Shaping a minibinder against a bacterial nuclease-like domain

An exposed beta strand poses a double chemical problem: its backbone needs hydrogen-bond partners, while the mixed nonpolar and charged side chains beside it need a matching cover. The target here, a bacterial restriction endonuclease domain-containing protein, presents such a site. All structures and binding outcomes below come from computation, not measurement.

Target sequence: MEGRIADNLKKAGWSLGYVSAIDSSGRTIWIADAHRDDGQRFVVHADEKLTAFVELEAVIPSRSFSF

Starting binder, 89 residues: SLPVYIIEFGHAGGPPFYLRAEGKPEGLVEAGKKRAKENFPPEAQKKFIPLIKEMVEIMKKADGNYSEKDIERLADLNYEVMKIVIANQ

Here is the predicted structure of the unmutated complex.
């Protein structure tokens, strides 16, 4: 599922990245970002990787890409 | 048993890049130096290591309570790290 989201964003011209960090308590934060050549950038975070990717796709205006 | 610290980096279409350390978050810097020495030429190592150091400092200071500024900075650092990783795969 996250691979499909990443493929869709890549087709739309976005460079997709992510980073996670796990601390001593076992808490994990997932940070996902999308960058485009025109300088646009979106950054989101979540407790799980798929959630971060879903949120990223949701905040990017991509109506022309979805259909 | 010692706590475990992990940073996972990634980009679409490629395998993730991991750093792992036990006991102290500063161990992630040493893990990063080791992975860089194994995988990158010296020029890339010089760019890579400061990025990891800053990420680790943010993790230490936040102690699980990341501000929005921390989140954005971690994302920017990851972007720079992944450019180095991709260029040297």
């Amino acid at each position: 599922m996250e691979g499909r989201i990443a493929d869709n964003l890549k087709k739309a011209g976005w460079s997709l990245g992510y980073v996670s960090a796990i601390d001593s308590s076992g808490r994990t934060i997932w940070i996902a970002d999308a960058h485009r050549d025109d300088g646009q950038r979106f950054v989101v975070h979540a407790d799980e990787k798929l959630t971060a990717f879903v949120e990223l796709e949701a905040v990017i205006p991509s109506r022309s890409f979805s259909f | 048993s010692l706590p475990v610290y992990i940073i996972e980096f990634g980009h679409a279409g490629g395998p993730p890049f991991y750093l792992r350390a036990e006991g102290k978050p500063e161990g992630l810097v040493e893990a990063g130096k080791k992975r860089a020495k194994e995988n990158f030429p010296p020029e890339a190592q010089k760019k890579f290591i400061p990025l990891i150091k800053e990420m680790v400092e943010i993790m230490k200071k936040a102690d699980g309570n990341y501000s929005e500024k921390d989140i954005e900075r971690l994302a920017d650092l990851n972007y720079e790290v992944m450019k180095i990783v991709i260029a040297n795969q």

The binder's first strand pairs with the target backbone at Y18, S20 and I22, and its third helix lies across the target's sheet. Target residues are always marked as such, and all others belong to the binder. Each step makes one replacement in the running best, initially the starting design.

We begin with E8F. In the first strand, E8 rests against target Y18 and W30 and pairs its backbone with target S20. Predicted affinity holds level, so E8 stays. Phenylalanine keeps the pairing and leans toward target S20 and I22, apparently trading one set of side-chain contacts for an equivalent one.

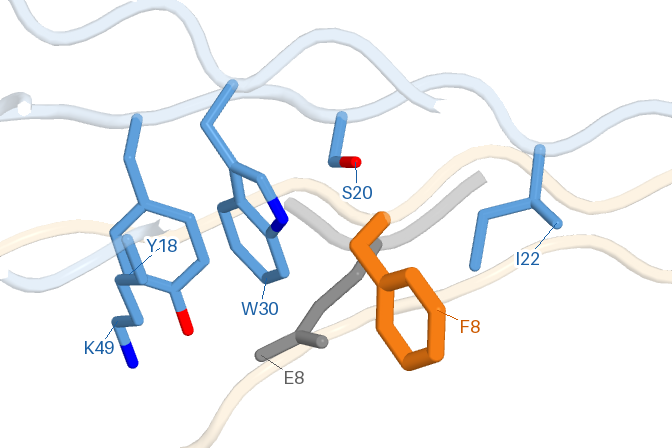
E8F, with the old side chain in gray, the new one in orange, and target Y18, S20, I22, W30 and K49 in blue. The close-ups each come from a single predicted structure, whose polar contacts are dashed; only those that persist from model to model count as bonds in the text.

Y79E replaces a third-helix tyrosine that lies against target H35. Predicted affinity barely moves, and the replacement is dropped. Glutamate forms a salt bridge with target R41, which may only repay the loss of the ring contact.

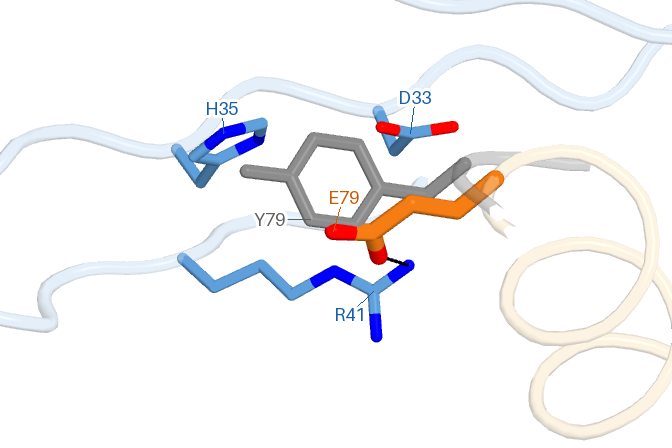
Y79E with target D33, H35 and R41.

V4I enlarges a first-strand valine that grazes target I22, D23 and S24. With predicted affinity unchanged, V4 remains. Isoleucine makes the same marginal contacts, so its extra carbon seems to find nothing to cover.

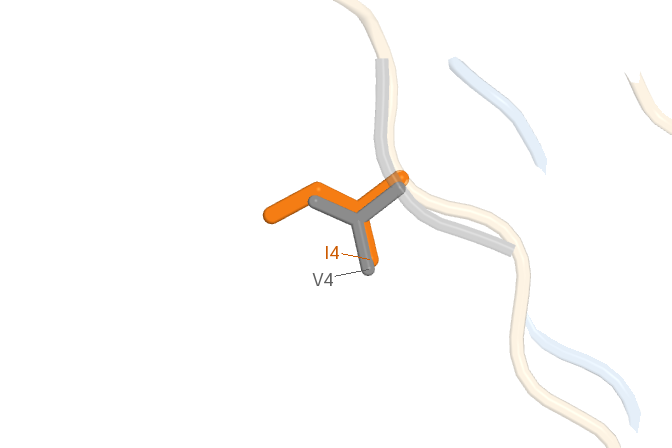
V4I, with no target residue near enough to show.

I6V shortens a residue that touches target I22 and pairs with its backbone. The step is neutral for predicted affinity and is not kept. Valine preserves both interactions, plausibly because either beta-branched side chain suits a strand.

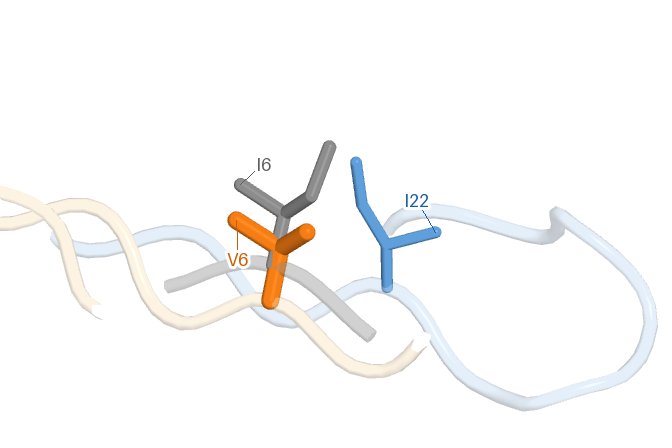
I6V beside target I22.

Y79R returns to the tyrosine against target H35. Predicted affinity rises, and this design becomes the running best. Arginine forms a salt bridge with target D33, lies against target S15, and hydrogen-bonds to that serine's side chain and to both residues' backbones. These gains seem to outweigh losing E68's hydrogen bond to target H45 and A75's contact with target V43. Since glutamate's salt bridge brings no gain, the likely advantage is a long, positive donor reaching a cluster of oxygen acceptors.

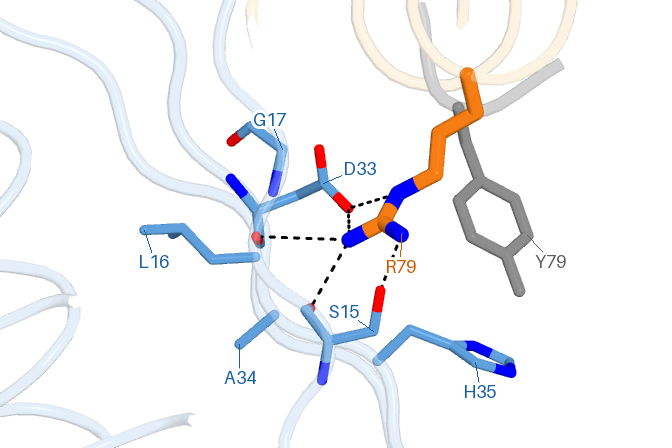
Y79R among target S15, D33, H35 and their neighbours.

P42K replaces a second-helix proline that has no lasting contact with the target. There is a rise in predicted affinity, and K42 joins R79 in the running best. Lysine has no lasting contact either. Elsewhere, E8 gains a hydrogen bond to target S20, and F9 and Y66 gain contacts with target V19 and A21 respectively, while Y5 leaves target S24 and I6 leaves target I22. Removing proline may relax the helix and reseat the binder, but no direct contact explains the result.

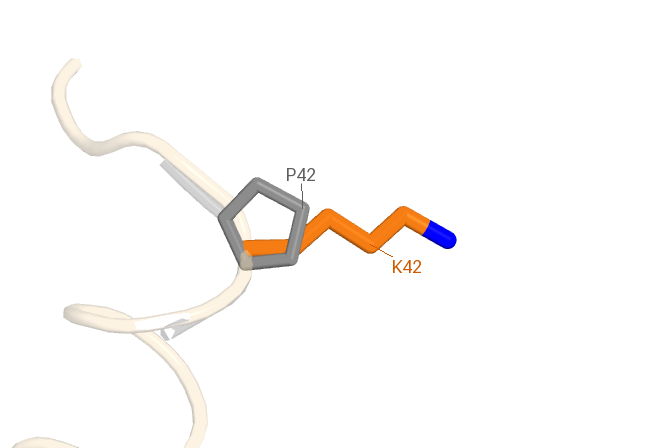
P42K, with no target residue within drawing range.

L28R changes a first-helix leucine that only brushes target I22. Predicted affinity falls sharply, so leucine stays. Arginine finds no steady target partner. Despite some new packing elsewhere, Y66 loses its hold on target A21 and I22, R79 stops resting on target S15, and D63 approaches the like-charged target D23. A charge at 28 may disturb the binder's own packing and so displace interface residues.

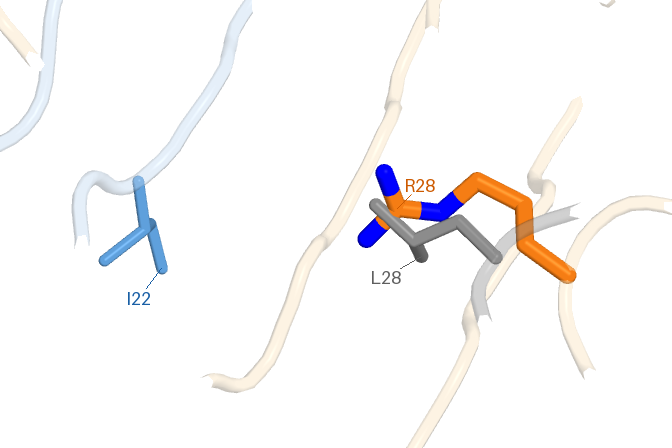
L28R near target I22.

N78D alters a third-helix asparagine that hydrogen-bonds to the backbone of target Y18 and touches target V19. Here predicted affinity falls, and N78 is retained. Aspartate keeps both contacts but brings a negative charge close to target D33. With shape almost conserved, repulsion is the likely cost, although Y66 also loses contacts.

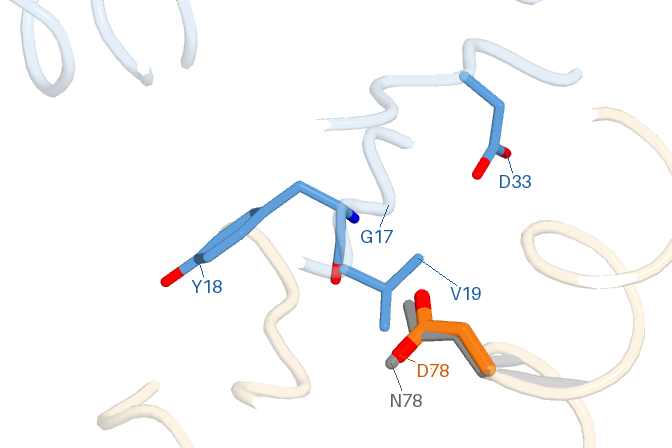
N78D with target G17, Y18, V19 and D33.

M59L replaces a second-helix methionine lying over target A21 and I22. A fall in predicted affinity leaves the running best as it is. Leucine reaches only target A21. Meanwhile E8 loses a hydrogen bond to target S20 and its salt bridge to target K49, and F9 parts from target V19. The shorter, branched side chain may seat the paired strand less well.

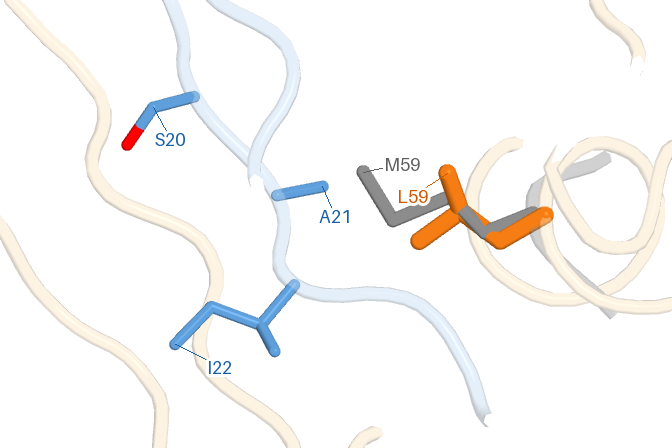
M59L beside target S20, A21 and I22.

P25L exchanges a first-helix proline in glancing contact with target I22. Predicted affinity rises, and L25 is carried forward with K42 and R79. Leucine itself still only skims that residue, but Y5 now settles against target S24 and G26 and hydrogen-bonds to the serine's backbone. The benefit is probably indirect, through a shift that fits the first strand to this turn of the target.

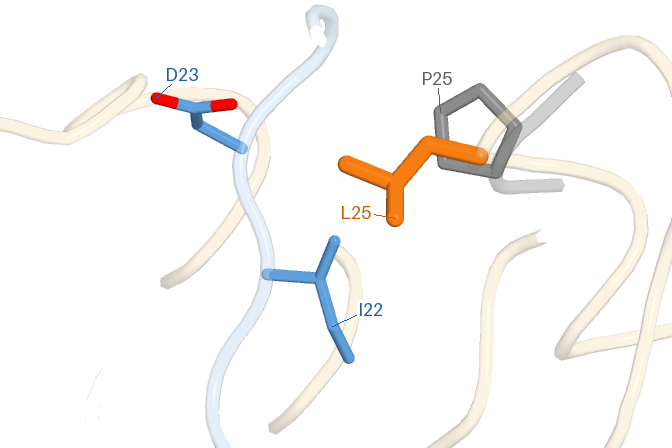
P25L near target I22 and D23.

P16V changes a loop proline at the fringe of target Y18. Predicted affinity is steady, and P16 stays. Valine makes no persistent contact, though L25 moves onto target I22. Removing a proline is evidently no general recipe.

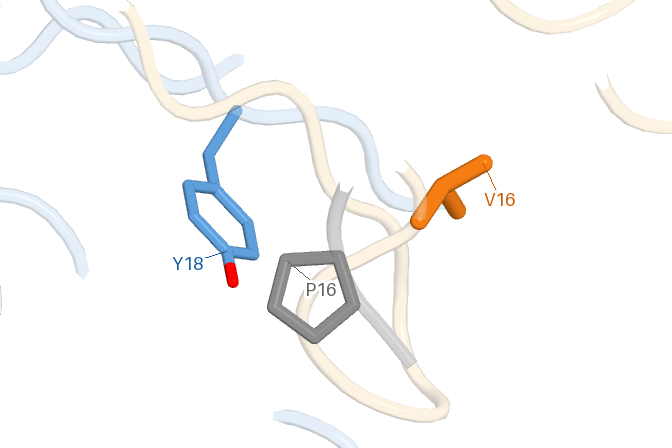
P16V near target Y18.

G64Y puts a ring on a loop glycine that scarcely meets target D23. No clear change in predicted affinity follows, so glycine remains. Tyrosine lies against target R27 and I29 and hydrogen-bonds to target D47. However, Y5, I7 and D63 lose contacts with target G26, I22 and S24 respectively, which may cancel the gain.

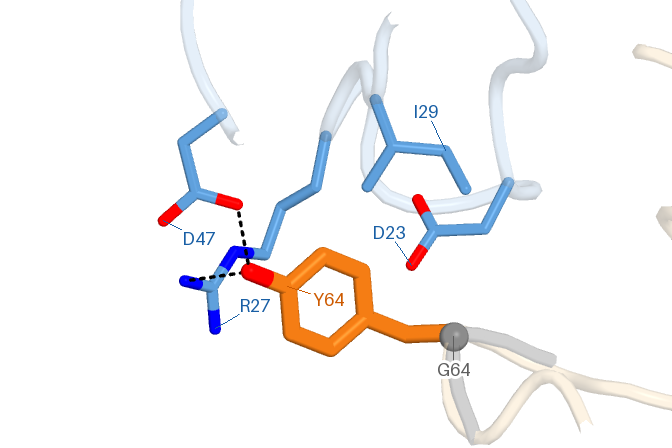
G64Y with target D23, R27, I29 and D47.

A75Y enlarges a third-helix alanine that sits against target D33. Predicted affinity falls steeply, and the replacement is discarded. The ring touches target G17, Y18 and D33, but R79 loses its packing and hydrogen bonds with target S15. Positions 75 and 79 are a helical turn apart, so the tyrosine probably crowds the arginine out of place.

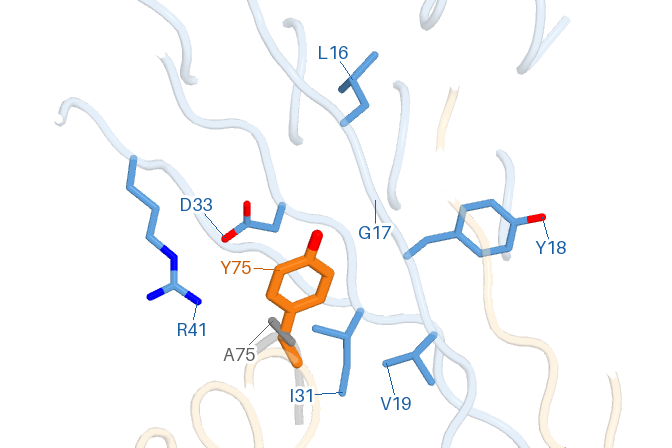
A75Y amid target residues including G17, Y18 and D33.

A12M lengthens a loop alanine that touches target L16 and pairs with its backbone. Predicted affinity stays about the same, and A12 is kept. Methionine reaches target K10 and L16 but the backbone bond is gone, apparently an even exchange.

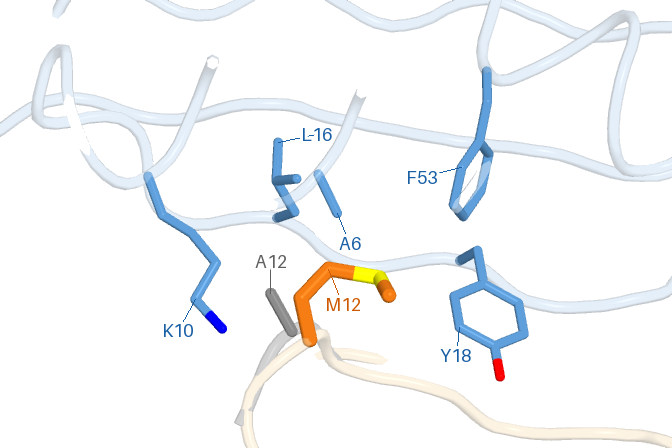
A12M with target A6, K10, L16, Y18 and F53.

Y66F removes the hydroxyl from a loop tyrosine that covers target A21 and I29 and hydrogen-bonds to the backbone of target I22. This leaves predicted affinity level and Y66 in place. Phenylalanine keeps both packing contacts without the hydrogen bond, suggesting that the ring matters more than the hydroxyl.

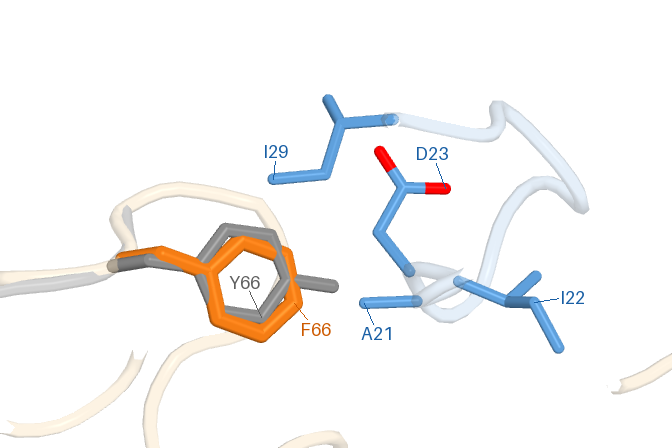
Y66F with target A21, I22, D23 and I29.

M59F revisits the methionine, which in the present running best touches only target A21. Predicted affinity neither rises nor falls appreciably, so M59 stays. Phenylalanine spans target A21 and I22. Its reach may explain why it is tolerated where leucine is not, although the two replacements are made in different backgrounds.

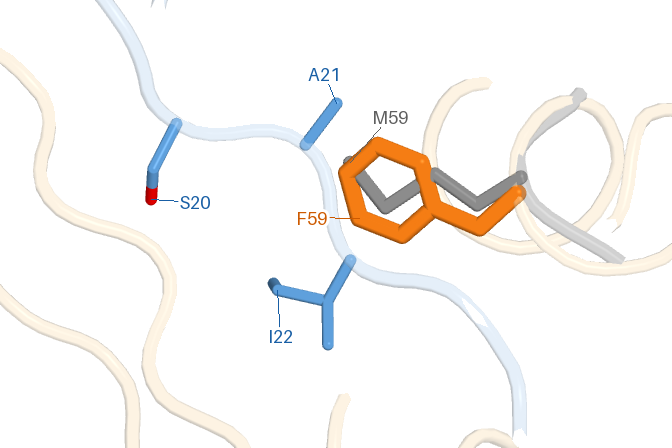
M59F beside target S20, A21 and I22.

L74M swaps a third-helix leucine resting on target I31. Predicted affinity is essentially unmoved, and leucine is retained. Methionine touches target A21 as well as I31, but Y5, I6 and I7 each give up a contact, perhaps offsetting the added packing.

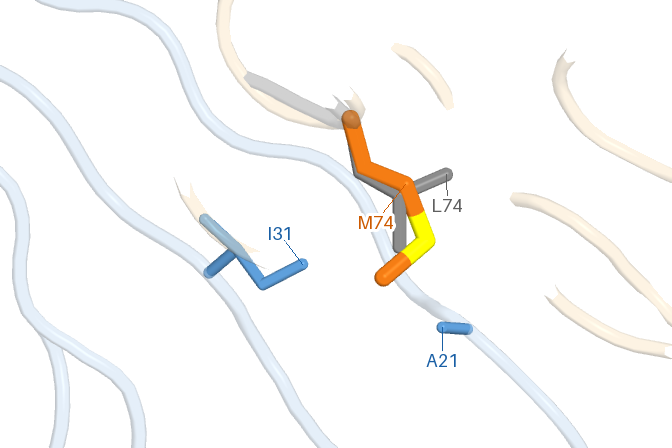
L74M beside target A21 and I31.

The overall best design is P25L/P42K/Y79R, with predicted affinity far above that of the start and a confidently modelled interface.

Final sequence: SLPVYIIEFGHAGGPPFYLRAEGKLEGLVEAGKKRAKENFPKEAQKKFIPLIKEMVEIMKKADGNYSEKDIERLADLNREVMKIVIANQ

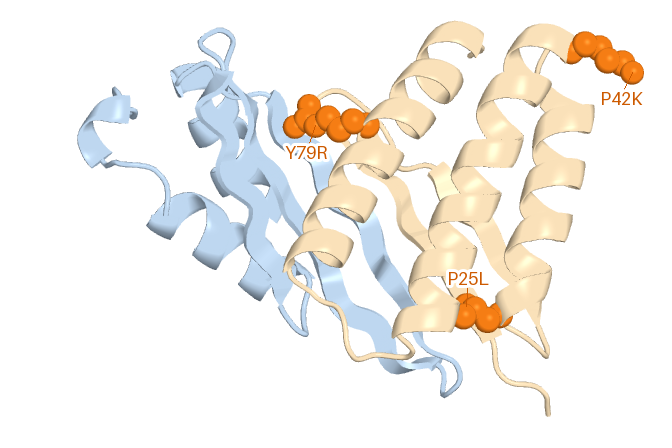
The final complex, with the target in pale blue, the binder in pale orange and the side chains of P25L/P42K/Y79R as orange spheres.

The predictions favor a binder that extends the target's sheet, with the backbones of E8, G10 and A12 paired to target S20, Y18 and L16. Around this pairing they favor nonpolar cover: Y5 and I7 at target I22, F9 at target V19, methionine or phenylalanine at 59 over target A21, an aromatic ring at 66 over target A21 and I29, and I71 and L74 at target I31. The polar patch suits an acid at 76 for target R41, a neutral amide at 78, and arginine at 79 for target S15 and D33, with a small residue at 75 to leave it room. Leucine at 25 and lysine at 42 are preferred to the helical prolines, probably for indirect reasons. The predictions disfavor a bulky ring at 75, an acid at 78, leucine at 59 and arginine at 28, and they show little return on new contacts that come at the expense of comparable existing ones.